Side-chain changes in a minibinder against a Thermoprotei LOG family protein

The target is a LOG family protein from Thermoprotei, with the sequence: MQIGIAAHSGEVSEELKERAKRFVDEVSSCKKVRLLLGGYWGLMKIVVDEALNKGLPVVLFLPIEREEVEIPEEVIKVYTGCEFRCRSVMLVRSSDILVSLGGGVGTQIELFMAYAMGKPVYSLYKTGLSTDNLKQAYPEYFDDRQIVKIKYFDDEIKMANAICNENIEKRRINFG

The starting minibinder has the sequence: GSEFSLEITSDMDFFDFAAAFVDEFFDMFFYNNGTPDNYDEKLTDKEFNKLFFEAHADYMAAQQ

The two are predicted to dock like this:
């Protein structure tokens, strides 16, 4: 299962760093997973480092603006050649599910993309970040088409367990 | 331009709406701030969230 992780690119609280590590640890113990992220800074770096510590495969979709970042050799690097927003399309499209650990504009855009593409959406709240406002504004869906239910959690362990029970059917291409 | 302006039509789905919103928001942001190497440092959640909430209400109204 390929889990897209949308996570804040800036500074986060020490508590949120620990919550992210607990999430990664729990997901690593219950399913065969790969983590897909957009970079190696901010909260994303905390997630990547913990995933590598747990032996999880990590794939980074790197924007053209940040190709200079020093990234551990074990990480699979996709140099998208695209700016931040275009990179995020590739990240979300490649994910089986999308998980927000809290963030701002970029994280919210990735959540919108996942919903629009019909990807299961998981969002952590009580993070102290702008994504906390989504639950009150959009309790279950972003619109009346109800493409996928947005699943909100204030407990990262419960969120990881819900993901472990997610039944993702692999897409098949049928040649007539 | 310098101000956010988005026309929403009843035939837009959420993908069309979200894509158009993001394009218009960043067009306005770059017009007002330029395209510095670290533009994400100038990007704030407050204006994005306010404009998205307002545009989303218009999107929902157009769906009726």
């Amino acid at each position: 299962m390929q889990i897209g992780i949308a996570a804040h690119s800036g500074e986060v609280s020490e508590e949120l760093k620990e919550r992210a590590k607990r999430f990664v640890d729990e997901v690593s113990s219950c399913k065969k997973v790969r983590l897909l992220l957009g970079g190696y800074w901010g909260l994303m770096k905390i997630v990547v480092d913990e995933a590598l510590n747990k032996g999880l495969p990590v794939v980074l979709f790197l924007p053209i603006e940040r190709e200079e970042v020093e990234i551990p050799e074990e990480v699979i690097k996709v140099y998208t050649g695209c700016e931040f927003r275009c990179r995020s399309v590739m990240l979300v499209r490649s994910s089986d599910i999308l998980v927000s650990l809290g963030g701002g504009v970029g994280t919210q855009i990735e959540l919108f993309m996942a919903y629009a593409m019909g990807k299961p959406v998981y969002s952590l709240y009580k993070t102290g970040l702008s994504t906390d406002n989504l639950k009150q504004a959009y309790p279950e869906y972003f619109d009346d088409r109800q493409i996928v239910k947005i699943k909100y959690f204030d407990d990262e362990i419960k969120m990881a367990n819900a993901i472990c029970n997610e039944n993702i059917e692999k897409r098949r291409i049928n040649f007539g | 331009g310098s101000e956010f302006s988005l026309e929403i039509t009843s035939d837009m789905d959420f993908f069309d709406f979200a894509a158009a919103f993001v394009d218009e928001f960043f067009d306005m942001f770059f017009y007002n701030n330029g395209t510095p190497d670290n533009y994400d440092e100038k990007l704030t959640d407050k204006e994005f969230n306010k404009l998205f909430f307002e545009a989303h209400a218009d999107y929902m109204a157009a769906q009726q």

All structures and outcomes described here are predictions from a structural model, plausible but untested by experiment.

Variant 1. The change is A to W at position 18, in the binder's first helix, where alanine only grazes target F112. The variant is dropped, as it is predicted to bind far worse than the starting design. No reliable bound arrangement emerges, and the likely reason is that the large indole ring does not fit the available space.

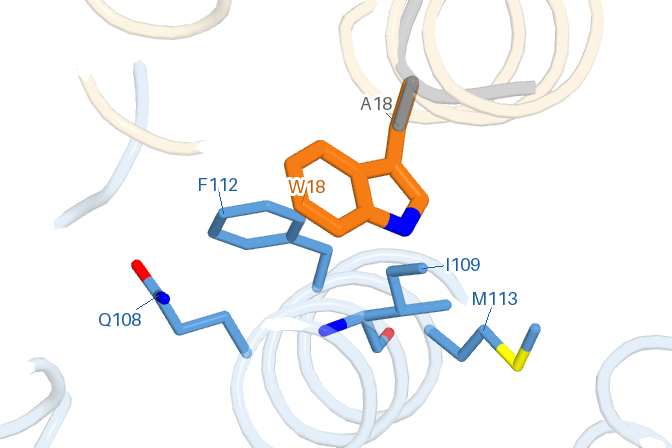
A to W at position 18 is overlaid on the earlier pose near target Q108, I109, F112 and M113, with the old side chain gray, the new one orange and target residues blue. Throughout, dashed lines are the polar contacts of just the one model drawn; the text follows the consensus of the predictions, so the two can differ.

Variant 2. The changes are F to V at position 26 and H to S at position 56. Binder F26 rests against target R85 and I109, while H56, in the second helix, contacts target Y138 and hydrogen-bonds to the backbone of F142. The prediction classes this pair as strongly affinity-reducing. The binder cannot be placed with confidence. Both shorter side chains may fail to reach their partners, but their effects cannot be separated.

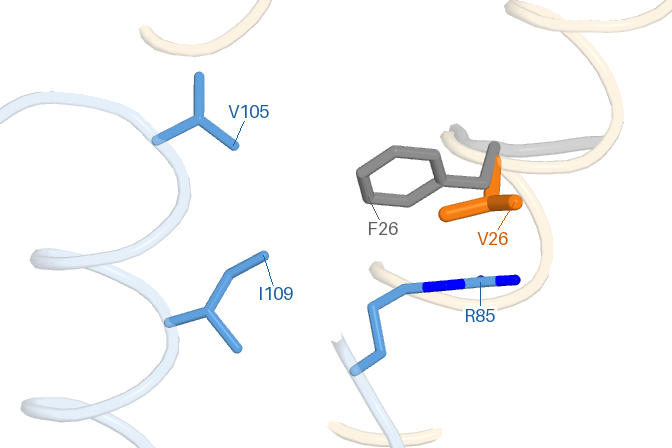
F to V at position 26 is overlaid on the earlier pose beside target R85, V105 and I109.

Variant 3. The change is D to L at position 45, in the second helix. The aspartate lies against target G104 and S130, hydrogen-bonding to S130 and the backbone of V105. Upon this change, the complex is predicted to form far less readily. Its geometry becomes uncertain, probably because leucine's side chain cannot accept the hydrogen bonds that this polar site offers.

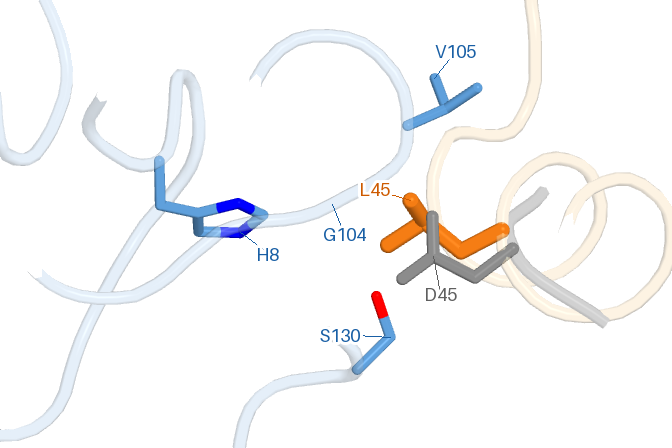
D to L at position 45 is shown with target H8, G104, V105 and S130.

Variant 4. The change is F to Q at position 26, replacing the first-helix ring that meets target R85 and I109. With the starting design still the point of comparison, the predicted binding outcome is a large loss. No dependable contacts can be assigned. A flexible, polar amide is presumably a poor substitute for a flat ring against isoleucine and the hydrocarbon stem of arginine.

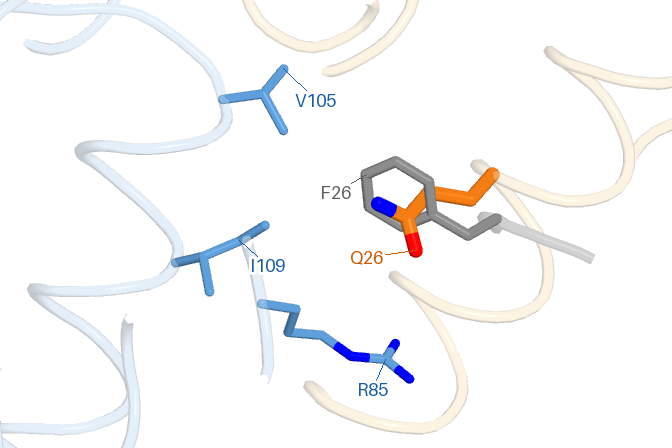
F to Q at position 26 is shown with target R85, V105 and I109.

Variant 5. The changes are A to M at position 19 and Y to F at position 39. Binder A19, in the first helix, has no consistent partner, and the loop residue Y39 lies against target F84. Predicted binding after these changes is stronger, and this variant becomes the current lead. Binder M19 reaches target M113, while F39 keeps the contact with target F84 and is joined there by binder F26. The added nonpolar contact between the methionines is a plausible cause, although this variant isolates neither change.

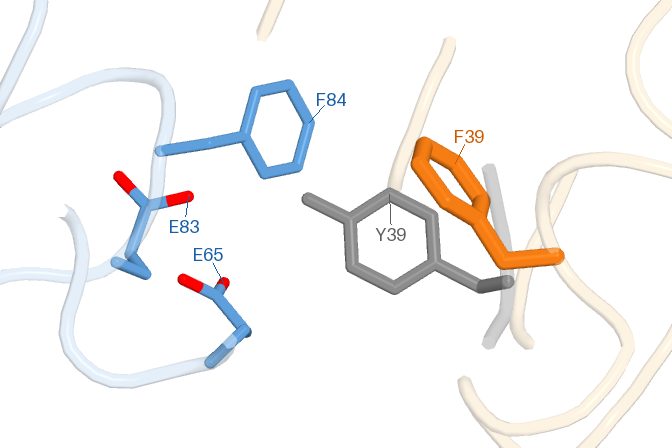
Y to F at position 39 is shown with target E65, E83 and F84.

Variant 6. The change is F to W at position 53, where the second helix brushes target Y138. This variant is dropped, with predicted binding far below that of the current lead. The model settles on no clear complex. So slight an original contact does not explain the loss, though the larger ring may crowd its surroundings.

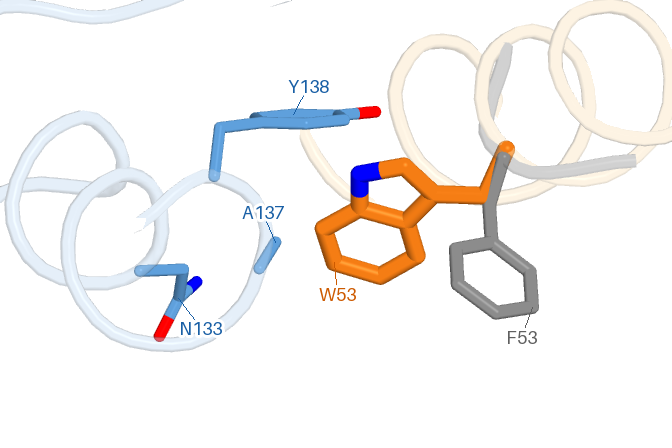
F to W at position 53 is shown with target N133, A137 and Y138.

Variant 7. The changes are F to T at position 26 and N to S at position 49. Binder F26 touches target F84, R85, V105 and I109, and N49, in the second helix, hydrogen-bonds to target Q108. The pair is classed as affinity-reducing in the prediction. Binder T26 retains only target R85, and S49 merely skims target Q108 and S130. Target V105 gains a contact with binder F39 but loses one with L43, along with its backbone hydrogen bond to D45. Both replacements appear too short to do the work of the originals.

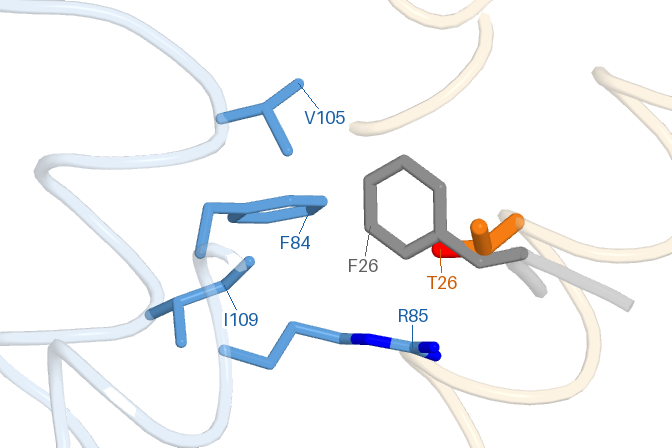
F to T at position 26 is shown with target F84, R85, V105 and I109.

Variant 8. The changes are M to F at position 19, which contacts target M113, and N to V at position 49, which hydrogen-bonds to target Q108. With both in place, the complex is expected to form far less readily. No trustworthy pose results. Valine cannot make the side-chain hydrogen bond, and a rigid ring may fit less easily than methionine, so either could be responsible.

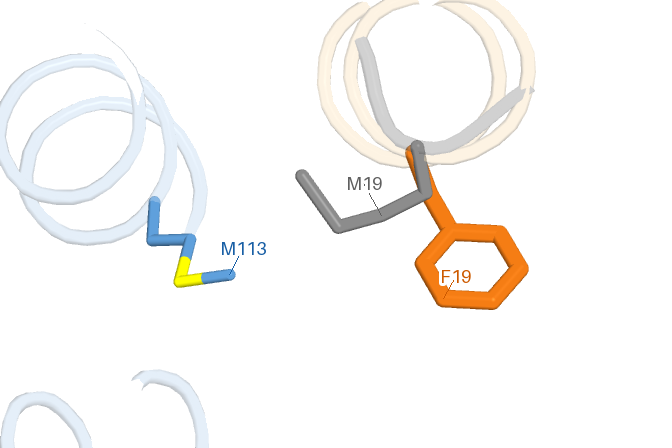
M to F at position 19 is overlaid on the earlier pose beside target M113.

Variant 9. The change is A to V at position 18, where alanine is just within reach of target F112. Against the current lead, the predicted binding outcome is a gain, and the change is carried forward. Binder V18 now sits firmly against F112, while binder F15 gains target M117 and binder M19 gains target V89. Taken with the tryptophan result, this suggests a small hydrophobic gap that valine fills and indole overfills.

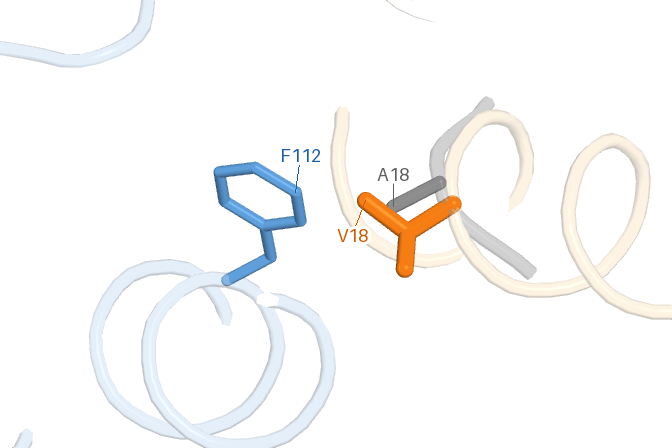
A to V at position 18 is shown with target F112.

Variant 10. The changes are F to Y at position 14 and F to M at position 53. Binder F14, in the first helix, nestles among target F112, Y115, A116, F142 and D143, whereas F53 only brushes target Y138. Computed binding after these changes is far weaker. The bound arrangement is uncertain. An added hydroxyl may be hard to accommodate in the enclosed site around position 14, but a contribution from position 53 cannot be excluded.

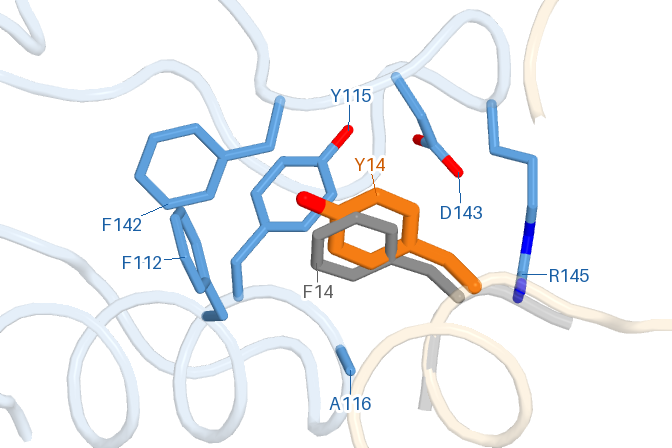
F to Y at position 14 is shown with target F112, Y115, A116, F142, D143 and R145.

Variant 11. The change is Y to R at position 59, in the second helix, where tyrosine both lies against target D143 and hydrogen-bonds to it. The variant is predicted to bind far worse and is dropped. Binder R59 does form a salt bridge with D143. A charge pair that competes with water and restrains a flexible side chain apparently does not make up for tyrosine's ring and hydroxyl.

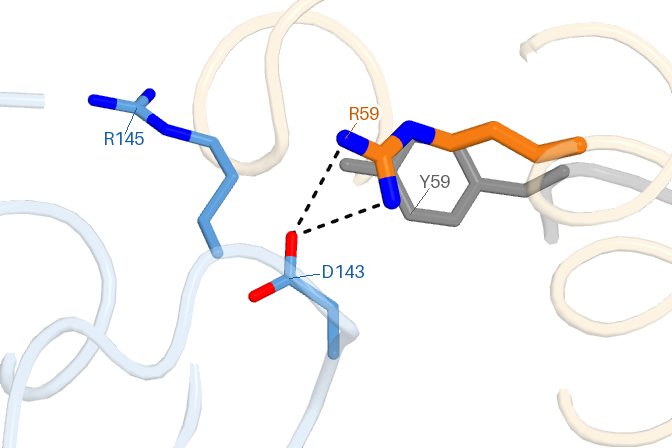
Y to R at position 59 is shown with target D143 and R145.

Variant 12. The changes are D to A at position 23 and H to Y at position 56. Binder D23, in the first helix, forms a salt bridge with target R85, while H56 touches target Y138 and hydrogen-bonds to the F142 backbone. The predicted classification is strongly affinity-reducing. The model offers no convincing placement. Alanine cannot keep the salt bridge and tyrosine may be too long for the hydrogen bond, but the share of each is unknown.

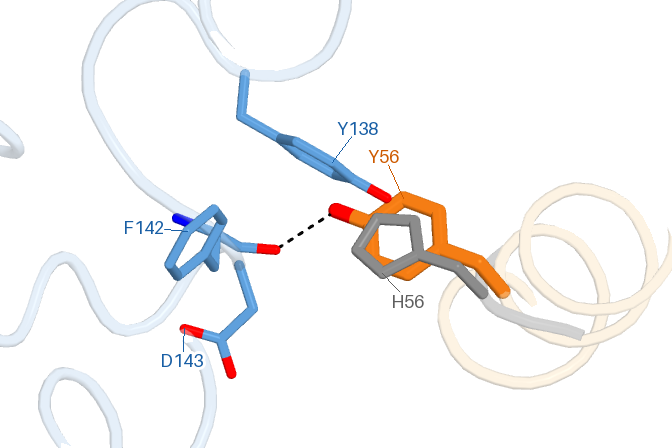
H to Y at position 56 is shown with target Y138, F142 and D143.

Variant 13. The change is T to L at position 44, where the second helix lightly touches target V105. Upon this change, the modelled complex forms more readily, and the variant becomes the current lead. Binder L44 presses against V105, and this better hydrophobic match probably explains the gain. It comes even though binder D23 loses its salt bridge to target R85 and binder F26 loses target F84 and V105.

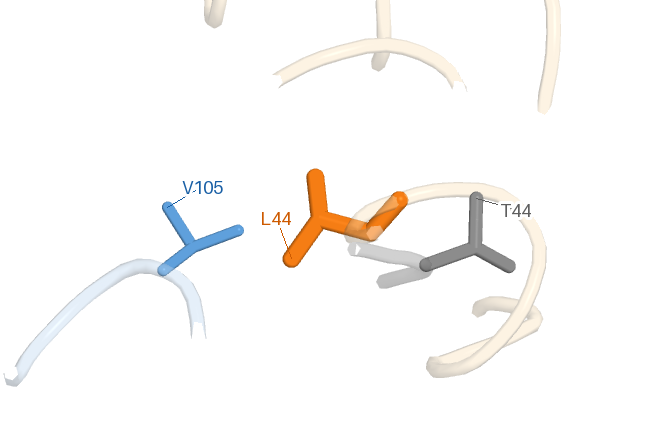
T to L at position 44 is shown with target V105.

Variant 14. The change is F to Y at position 39, restoring the starting residue at a loop site that has no persistent target contact in the current lead. The predicted binding outcome is a wash, so F39 stays. Tyrosine also finds no partner, although binder M12 gains a backbone hydrogen bond to target R145. This hints that M19 supplies the gain in variant 5, with the caveat that the binder now differs elsewhere.

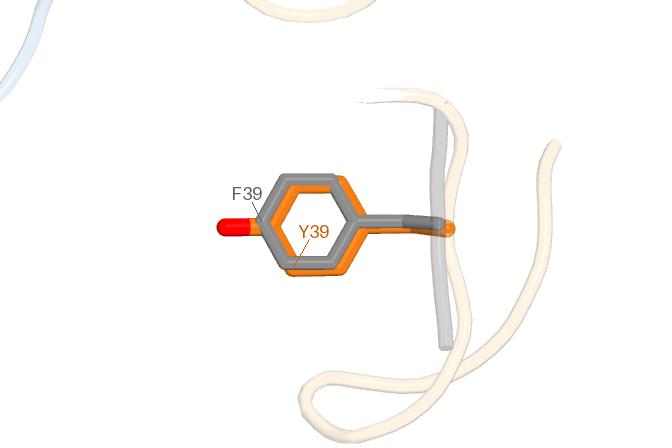
F to Y at position 39 is shown, with no target residue near enough to draw.

Variant 15. The change is F to K at position 53, whose ring now makes no lasting contact with the target. Predicted binding afterward is about the same, and the current lead stands. Lysine likewise stays clear of the target, while binder D13 picks up target G176. A flexible, charged side chain can probably turn toward water here more easily than a bulky tryptophan can.

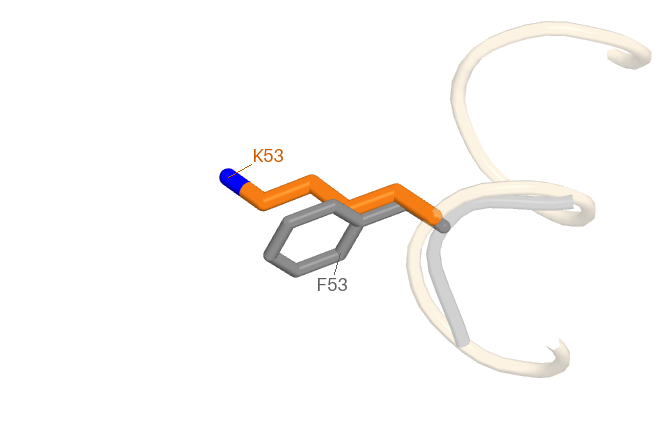
F to K at position 53 is shown, with no target residue within drawing range.

Variant 16. The change is L to M at position 44, where leucine rests on target V105. This variant brings neither gain nor loss in predicted binding, so L44 is retained. Methionine keeps the contact, and binder F26 also reaches V105 again. The site seems to accept either of these medium-sized nonpolar side chains.

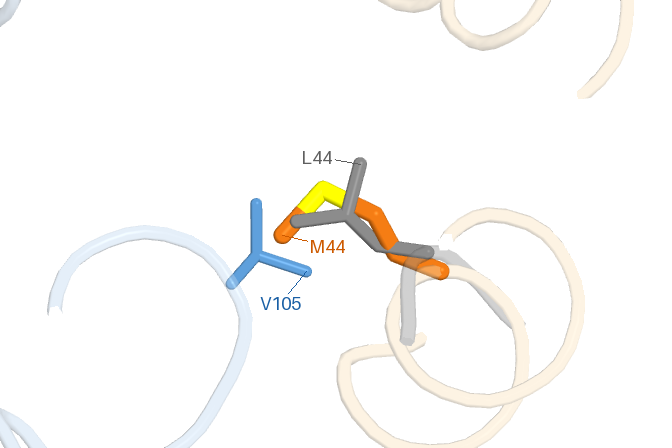
L to M at position 44 is shown with target V105.

Variant 17. The changes are F to K at position 15 and F to W at position 26, both in the first helix. Binder F15 covers target A116, and F26 meets target R85 and I109. The prediction classes the pair as strongly affinity-reducing. Binder K15 scarcely reaches A116 and W26 keeps only R85, although binder V18 gains target M113 and binder D23 recovers its salt bridge to R85. Lost hydrophobic contact at either changed position could account for the result.

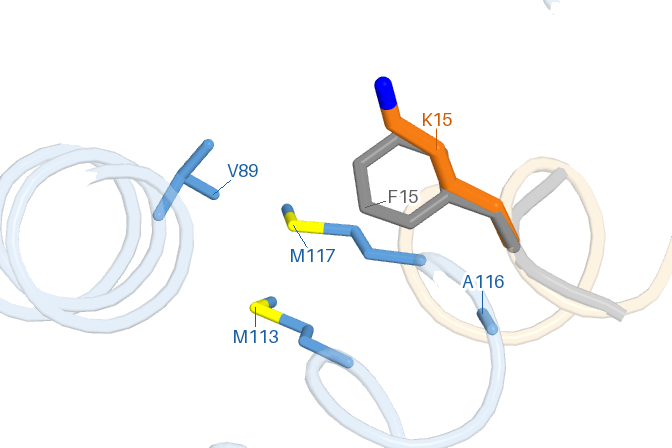
F to K at position 15 is shown with target V89, M113, A116 and M117.

The best design overall is variant 13, which carries A to V at position 18, A to M at position 19, Y to F at position 39 and T to L at position 44. It is predicted to bind far better than the starting design, and its interface is modelled with confidence.

Its sequence is: GSEFSLEITSDMDFFDFVMAFVDEFFDMFFYNNGTPDNFDEKLLDKEFNKLFFEAHADYMAAQQ

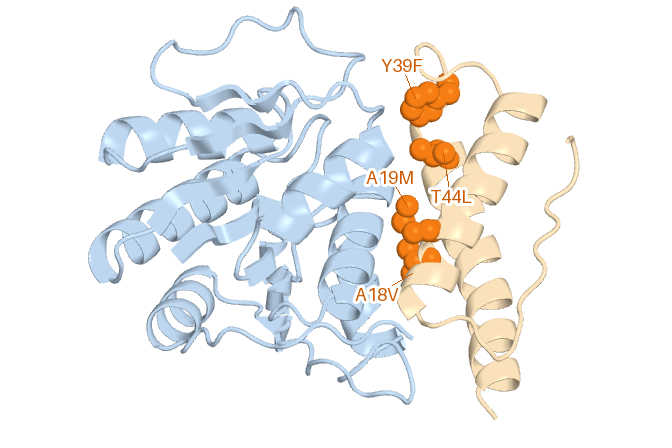
The final complex is shown with the target pale blue, the binder pale orange and the side chains that differ from the start as orange spheres.

The predictions favor a binder whose two helices present a closely fitted hydrophobic face. On the first helix, F14 occupies the site around target F112, Y115 and F142, and F15 covers target A116. Binder V18 and M19 meet target F112 and M113 respectively, while V22 and F26 lie against target R85 and I109. On the second helix, leucine or methionine at position 44 suits target V105. Binder F48 and F52 also contact target F112, though they and V22 are never varied.

Around this face, the predictions favor keeping specific hydrogen bonds: binder D45 to target S130, N49 to target Q108, H56 to the backbone of target F142, and Y59 to target D143. Single changes support keeping binder F26, D45 and Y59, whereas the evidence for F14, F15, N49 and H56 comes from paired changes. Binder position 39 accepts phenylalanine or tyrosine, and position 53 accepts lysine. The choices to avoid are tryptophan at position 18 or 53, a polar replacement for F26, a nonpolar replacement for D45, and trading the ring of Y59 for a salt bridge.